Q: What chemical problem does this patch of the YdcF family protein from Paracoccaceae pose to a small helical binder? These are the two sequences.
Target: MPLRATEDAAPGEEGTTALPVALILGAAVWPGGVASPALERRVRHAIDLWQAGAVGRLICCGGVGNHPPAEAQVMRGMLIEAGVPGEVIGVEVRSKDTISNIGNALAQYPELWDGPVLVVTDSFHAYRARRIAVWFGLDAQSANAPDDDIPPGLMLRARLREAGAMVKTTIWMALHH
Starting binder: MSARERFFADDDDDDDKFERAYYETKKNAGGISDEAIELYFMILSLFDVFDFFLDFLDFLSEL

The two are predicted to dock like this:
Amino acid sequence: MPLRATEDAAPGEEGTTALPVALILGAAVWPGGVASPALERRVRHAIDLWQAGAVGRLICCGGVGNHPPAEAQVMRGMLIEAGVPGEVIGVEVRSKDTISNIGNALAQYPELWDGPVLVVTDSFHAYRARRIAVWFGLDAQSANAPDDDIPPGLMLRARLREAGAMVKTTIWMALHH
Amino acid sequence: MSARERFFADDDDDDDKFERAYYETKKNAGGISDEAIELYFMILSLFDVFDFFLDFLDFLSEL
């Protein structure tokens, strides 16, 4: 049965398609609790999705990396500052990688099983992130942050690193099926 | 650390350090062109490919 846009559906029971949950993947926090450019891109895209009415809930993922605070806590602060109500924001603050971002979010927010998920991340990471989410059993699509501001040298490295990570992820899944 | 553990280790620390080095170099460039900085960091990225290949060969040797 085809999904309808929410603004075409009557409020209530019939004909209503649940809005996706945005699952925002972690990115580095820099010294002083400053969002890295990757973290800013991902959160800004999530804000755009919220303002467009494209998502009904946002779950921020990411623990403490090189610098406190936890990535998800920085994301939550950015969402609140942009006007996102605190009651629609979840945080997962224990994860250190993409697999644990998603696995820990599922354990903490079981509503992720109930409907579609938009995995919010950078364009170069999106394929692998979606593959991991689908491997967990989620109804997942990627929502890619715009990449036009990424310097070419950083983009090349990101693409090469993701190609290697995809090999690692594929082998890991085959060994742990 | 075994070759299996090393191959599957997630090293987000290296990605962050690389990006920070890029922006610090841009800030402190002192007349170095944007094209030269991009080329330098592209060359550095190729060493990451070599390191991945070595870790993969080590992993294969333990299968």

A: It asks for two kinds of chemistry side by side. The target offers a greasy surface, with P151, P152, L154, L156, L160, I171, W172 and L175, but basic side chains run through it: R157, R161 and K168. Off to one side lie W30, N66 and acidic E71, with K96 and D97 close by. A binder has to cover the greasy parts while placing charge where it meets its opposite.

The 63-residue binder answers with three helices. Phenylalanines F7 and F8 on helix 1 lie against K168 and I171. An acidic run, D10 to D16, leads into helix 2, where D15 forms a salt bridge with R157 and R161. Helix 3 adds E38, M42, D48, V49, F52 and F59. All of this, structures and outcomes alike, is computed rather than measured, and whether any of these designs really binds is unknown.

Q: Start with Y22W+F56R. Y22 is on helix 2, F56 on helix 3. What happens?

A: The modelled interaction gets weaker, so the starting design remains the incumbent. In it, Y22 rests against the target's P151 and L154, while F56 only grazes I171. The variant's placement is too uncertain to read new contacts, so they don't explain the result, and the two mutations can't be separated.

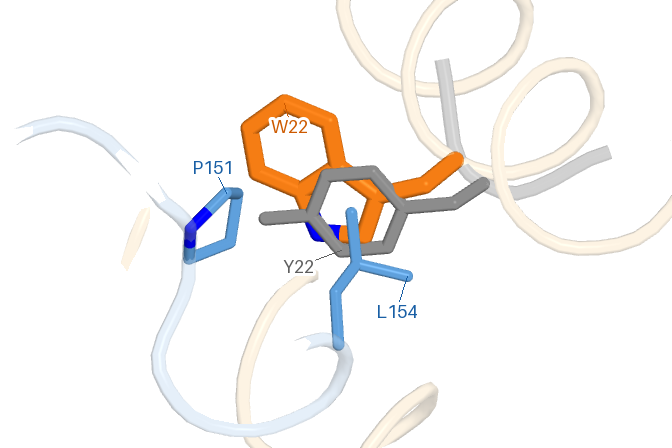
Close-up of Y22W near target residues P151 and L154, with the old side chain in gray, the new one in orange and the target in blue. Throughout, dashed lines are the polar contacts of just the one model drawn; a bond that most other predictions lack is treated as absent in the text.

Q: And E38Q, alone, at the helix 3 end that faces P152 and G153? It swaps a charged acid for a neutral amide of similar size.

A: That gives a weaker modelled interaction, and the incumbent stays. E38 touches P152 and its side chain hydrogen-bonds to the backbone of G153; Q38 keeps the first contact and loses the second. Elsewhere, D16 loses its hydrogen bond to N66, F52 leaves V167, and E19 trades W30 for P37 and a salt bridge with the target's R41. The lost bond to G153 probably matters, since the acid's negative charge makes it a strong hydrogen-bonding partner.

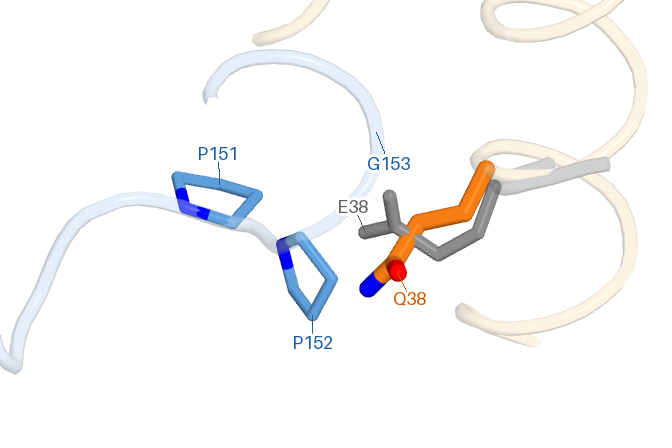
Close-up of E38Q with target residues P151, P152 and G153.

Q: Next is D11E+Y22L. D11 opens helix 2, and its mutation keeps the charge but lengthens the side chain; Y22L removes an aromatic ring.

A: Again the modelled interaction weakens, and neither mutation is kept. D11 had a backbone hydrogen bond to R161, and Y22 had its contacts with P151 and L154. No reliable placement is predicted for E11 or L22, so the contacts can't say which change is responsible.

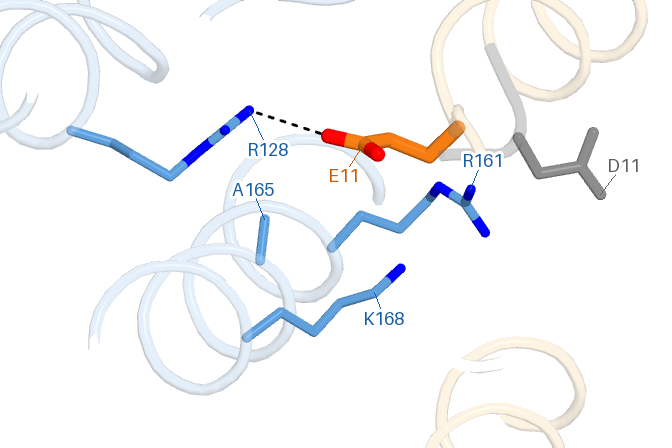
Close-up of D11E with target residues R128, R161, A165 and K168.

Q: What if E38Q is paired with V49I, a slightly larger greasy side chain further along helix 3?

A: The pair is also predicted to be weaker than the incumbent, which is unchanged. I49 sits on L160 just as V49 did. Q38 again touches P152 without the hydrogen bond to the backbone of G153, and M42 loses P152. As E38Q is weaker by itself, the likelier culprit is that lost bond; V49I gets no separate verdict.

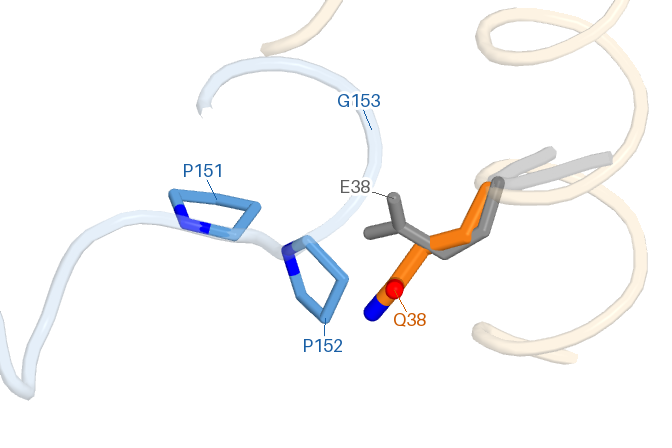
Close-up of E38Q, from the variant that also carries V49I, with target residues P151, P152 and G153.

Q: Then M42I+S61D, both on helix 3. M42 spans P152, G153 and L156, while S61 has no steady contact with the target.

A: Little changes: the modelled interaction stays about as strong, and the incumbent is retained. I42 keeps L156 but gives up P152 and G153, as might be expected of a shorter side chain. D61 makes no steady contact either. Whether one mutation offsets the other can't be told from the pair.

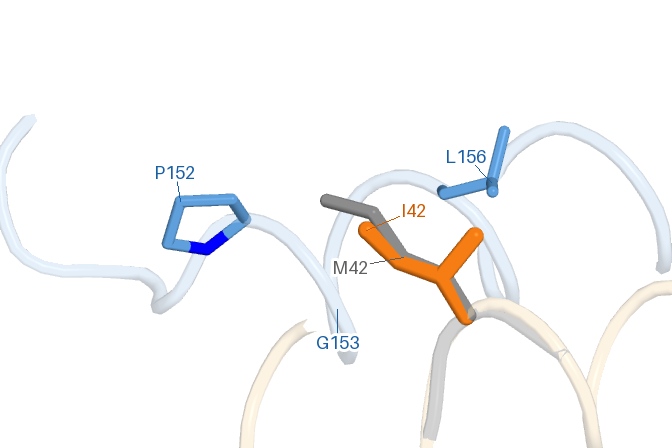
Close-up of M42I with target residues P152, G153 and L156.

Q: D13P puts a proline near the start of helix 2, where D13 lies against N66. How does it fare?

A: It makes no real difference to the modelled interaction, and D13 stays in the incumbent. P13 only skims N66. In partial compensation, perhaps, D16 picks up a hydrogen bond to H67 and E19 comes to rest on P37.

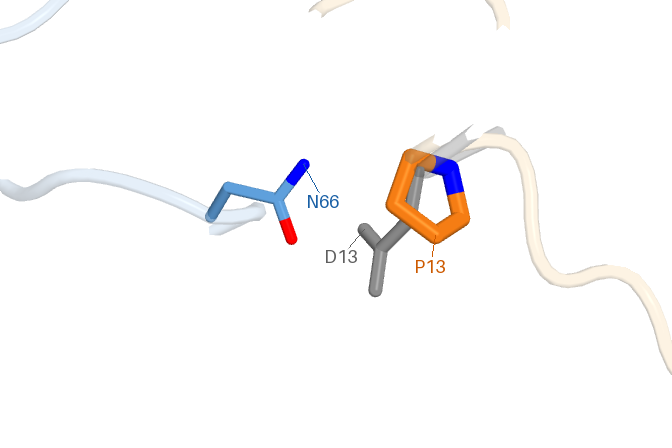
Close-up of D13P with target residue N66.

Q: D15E+F52L next. D15E keeps the negative charge on helix 2, and F52L keeps a greasy side chain on helix 3 but drops the ring.

A: The modelled interaction gets weaker, so both originals stay. D15 had a salt bridge with R157 and R161; E15 just brushes R157. F52 had covered G164, V167 and K168, whereas L52 touches only R161. New contacts from E19 to P37 and from S45 to L156 don't make up for it. Losing the salt bridge is a plausible cost, though the change at F52 may share the blame.

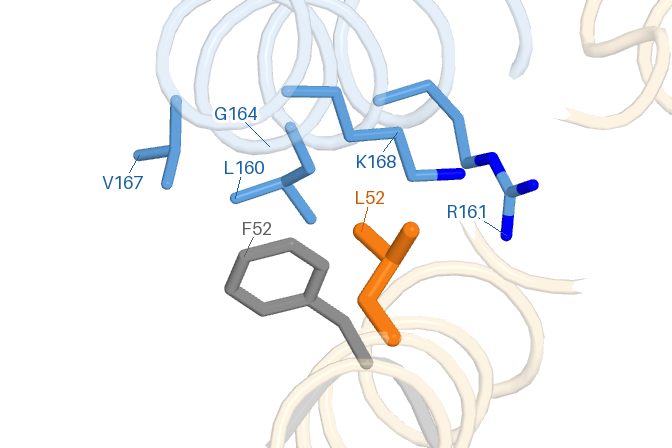
Close-up of F52L with target residues L160, R161, G164, V167 and K168.

Q: Does D14S+D15T, which replaces two neighbouring acids on helix 2 with small polar residues, do any better?

A: No, this variant too is predicted to bind more weakly than the incumbent. S14 does gain hydrogen bonds to R157 and R161, one of them from its backbone to R157. But T15 merely grazes R157, and the salt bridge of D15 is gone. F7 and F8 also lose I171, and D16 loses its bond to N66, while E19 gains P37 and a salt bridge with R41. With no charge at position 15, the basic pair is probably less well answered.

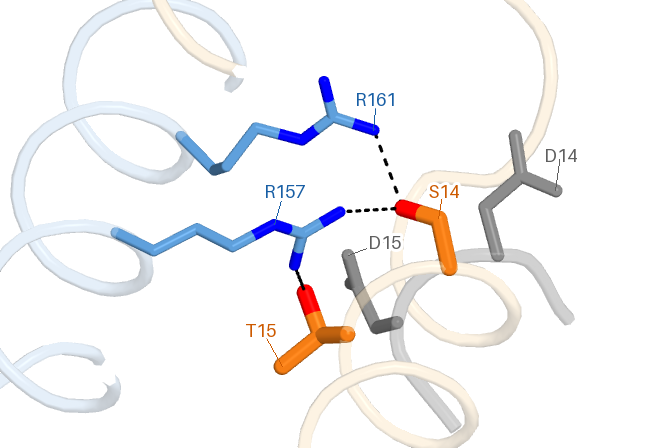
Close-up of D14S and D15T with target residues R157 and R161.

Q: A triple now: F7K on helix 1, E19R on helix 2 and F52W on helix 3. Two add positive charge, and one enlarges an aromatic side chain.

A: The modelled interaction is weaker, and none of the three is kept. The incumbent's F7 rests on K168 and I171 and has a backbone hydrogen bond to K168; E19 touches W30 and L154; F52 covers G164, V167 and K168. The new contacts can't be read with any confidence. One possible factor is K7, which would bring positive charge to a spot beside K168, but the triple doesn't isolate it.

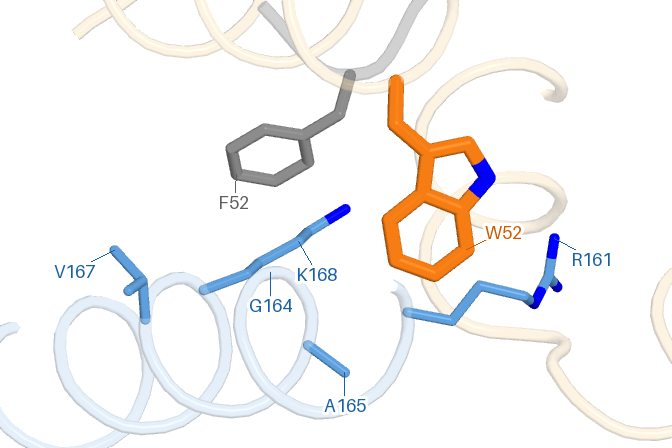
Close-up of F52W with target residues R161, G164, A165, V167 and K168.

Q: S45W stands alone. S45 is a small residue on helix 3, lying against R157. Is there room for tryptophan?

A: Apparently not: the modelled interaction weakens and S45 remains. Since this is the only mutation, the result belongs to it. No dependable placement emerges for W45, so the explanation is an inference from size: the side chain is probably too large for this close contact.

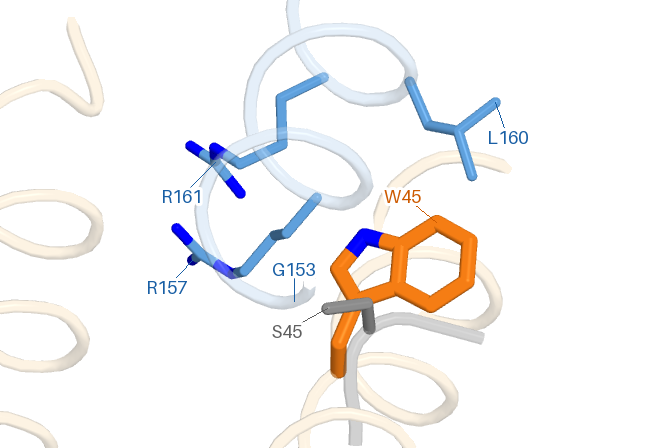
Close-up of S45W with target residues G153, R157, L160 and R161.

Q: What about D12K, which reverses a charge within the acidic run at the start of helix 2? D12 only grazes K96 and D97.

A: Here the modelled interaction gets stronger, and K12 joins the incumbent. The lysine forms a salt bridge with the target's E71 and touches A27. It is a single mutation, so the gain is its own, and the pairing of opposite charges is the likely reason.

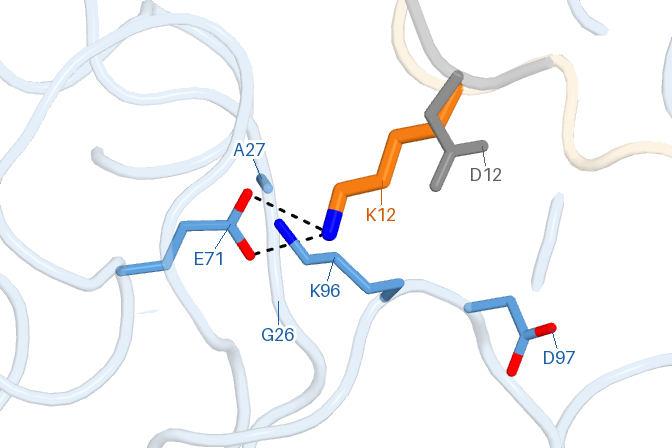
Close-up of D12K with target residues G26, A27, E71, K96 and D97.

Q: On that new incumbent, consider R4D+F52M+F56R. R4, on helix 1, grazes L175 and H176; the other two are on helix 3.

A: The modelled interaction becomes much weaker, and all three mutations are dropped. D4 has no steady contact. M52 gives up G164, V167 and K168 for R161. R56 lies against K168, positive beside positive, which probably hurts. D11 loses R161, K12 loses A27 and F59 loses I171, outweighing a new S45 bond to the backbone of G153 and a D48 salt bridge with R161. The share of each mutation is unknown.

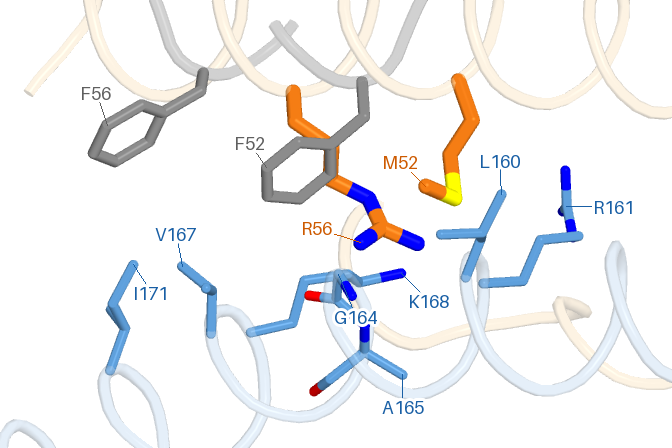
Close-up of F52M and F56R with target residues L160, R161, G164, A165, V167, K168 and I171.

Q: Position 38 comes up again in K26R+E38D. D38 is a shorter acid; K26, on helix 2, has no steady target contact.

A: This pair strengthens the modelled interaction, and both mutations are carried forward. D38 keeps P152 and the side-chain hydrogen bond to the backbone of G153, and now also rests against G153. R26 just reaches P151. D13 gains a backbone hydrogen bond to N66, and Y23 meets P151. Keeping an acid at 38 fits the gain, but the credit can't be split between the two.

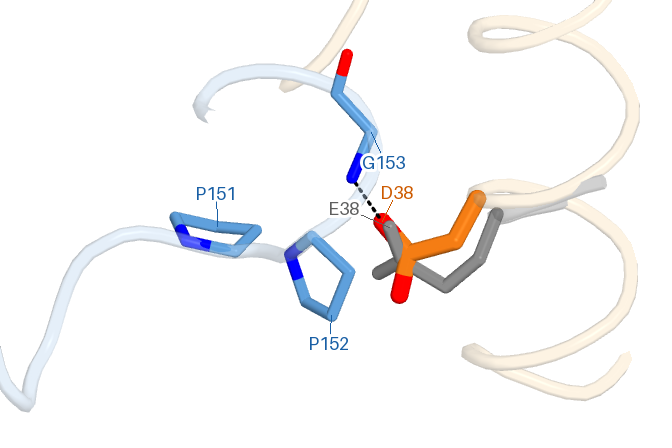
Close-up of E38D with target residues P151, P152 and G153.

Q: Then D10S+D13E+D14K, three changes in the acidic stretch. D10 lies near the target's D97, D13 meets N66, and D14 now has a salt bridge with R157 and R161.

A: The modelled interaction is stronger again, and all three enter the incumbent. S10 lightly touches K96 and D97 without the old clash of negative charges, a possible source of the gain. E13 keeps both its contact with N66 and its backbone hydrogen bond there. K14 is the puzzle: it gives up a salt bridge and sits near R161 with the same charge. The contacts don't explain why that is tolerated.

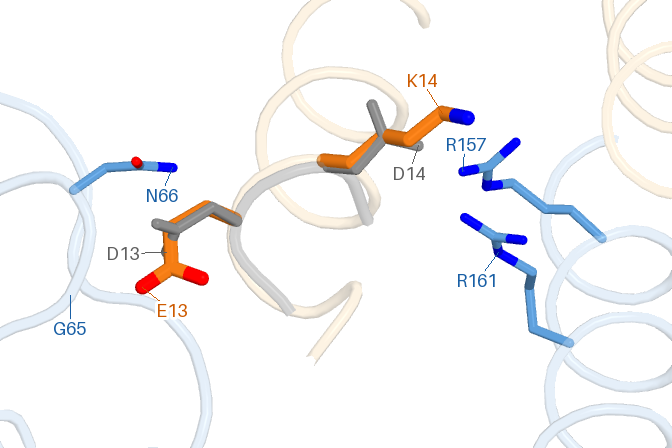
Close-up of D13E and D14K with target residues G65, N66, R157 and R161.

Q: Another triple, R4M+E19I+F56P, puts greasy residues on helices 1 and 2 and a proline in helix 3. Where does it land?

A: Below the incumbent, with a weaker modelled interaction, so it is set aside. M4 reaches K168 and W172, but I19 keeps only L154 and loses W30, and P56 has no steady contact. The binder's predicted placement also moves. F7 loses I171 and its backbone bond to K168; F8 leaves I171 for D97 and A165; F52 gains R161. Less greasy contact at I171 may be part of the cost, whichever mutation causes the move.

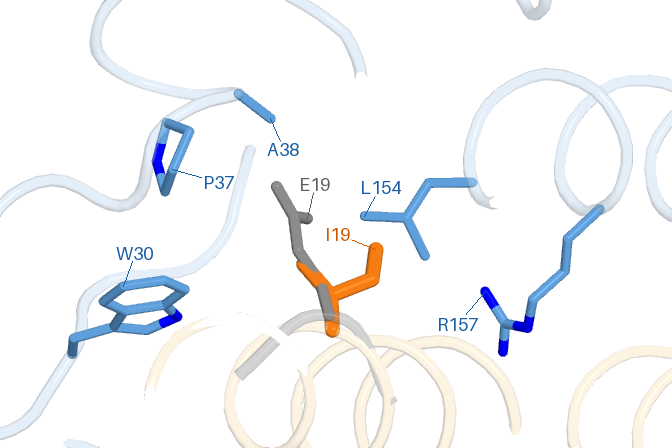
Close-up of E19I with target residues W30, P37, A38, L154 and R157.

Q: F47L+D55R involves two helix 3 residues with no steady target contact. The second turns a negative charge positive.

A: The modelled interaction gets stronger, and both mutations are kept. Yet the contacts offer no clear reason. L47 still touches nothing steadily, and R55 lies near R161 and K168, like charges that should repel. A9 gains a backbone hydrogen bond to K168, while F52 loses V167.

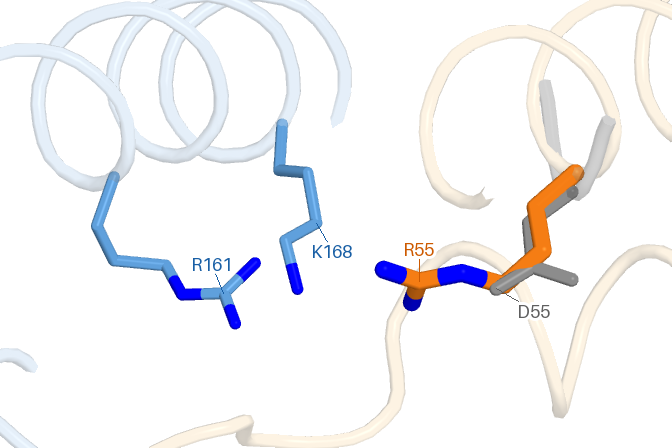
Close-up of D55R with target residues R161 and K168.

Q: And Y22F+R55Y? One removes only a hydroxyl; the other replaces the newly added arginine with an aromatic residue.

A: The modelled interaction weakens, so Y22 and R55 stay. F22 holds P151 and L154 exactly as Y22 did, and Y55 has no steady contact. R26 gains P151 and F52 regains V167, but A9 loses its backbone bond to K168. That loss may contribute, though the pair doesn't show which mutation brings it about.

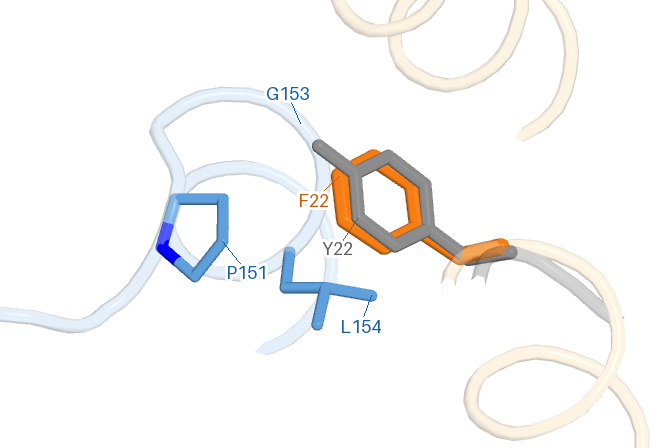
Close-up of Y22F with target residues P151, G153 and L154.

Q: Which design is best overall, then?

A: The incumbent with D10S, D12K, D13E, D14K, K26R, E38D, F47L and D55R. Its modelled interaction is much stronger than the starting design's, and its interface is predicted with confidence.
Final binder: MSARERFFASDKEKDDKFERAYYETRKNAGGISDEAIDLYFMILSLLDVFDFFLRFLDFLSEL

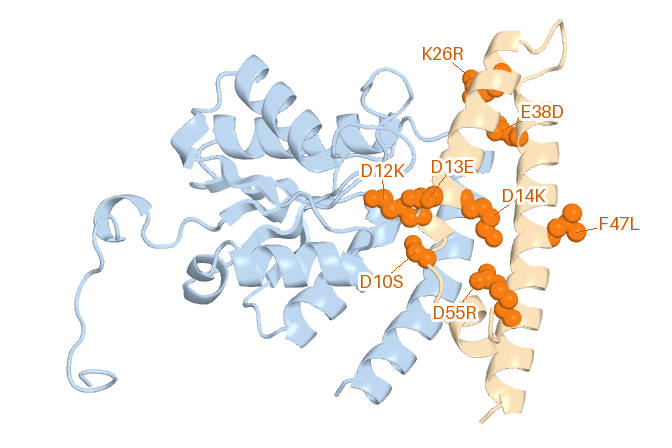
The whole final complex, with the target in pale blue, the binder in pale orange and the side chains that differ from the start as orange spheres.

Q: What does this target want from a binder?

A: The predictions favor greasy side chains where the surface is greasy. F7 and F8 cover K168 and I171, with F8 reaching W172 and L175. F18, Y22 and Y23 gather around L154, and M42, V49, F52 and F59 line helix 3. Every replacement tried at Y22 and F52 accompanies a weaker prediction, but always alongside other mutations, so keeping the originals is cautious advice. M42 looks more forgiving.

Acids belong opposite the basic residues: D15 and D48 pair with R157 and R161, and D11 with R161 and K168. Both replacements of D15 come with weaker predictions, again in company. At 38, an acid that bonds to the backbone of G153 is favored over glutamine. At 12, a lysine facing E71 is the clearest gain.

The predictions advise against tryptophan at 45 and, less certainly, arginine at 56. Charge matching isn't a complete guide, though: K14 and R55 sit near R161 in the best design, and their contacts don't show why.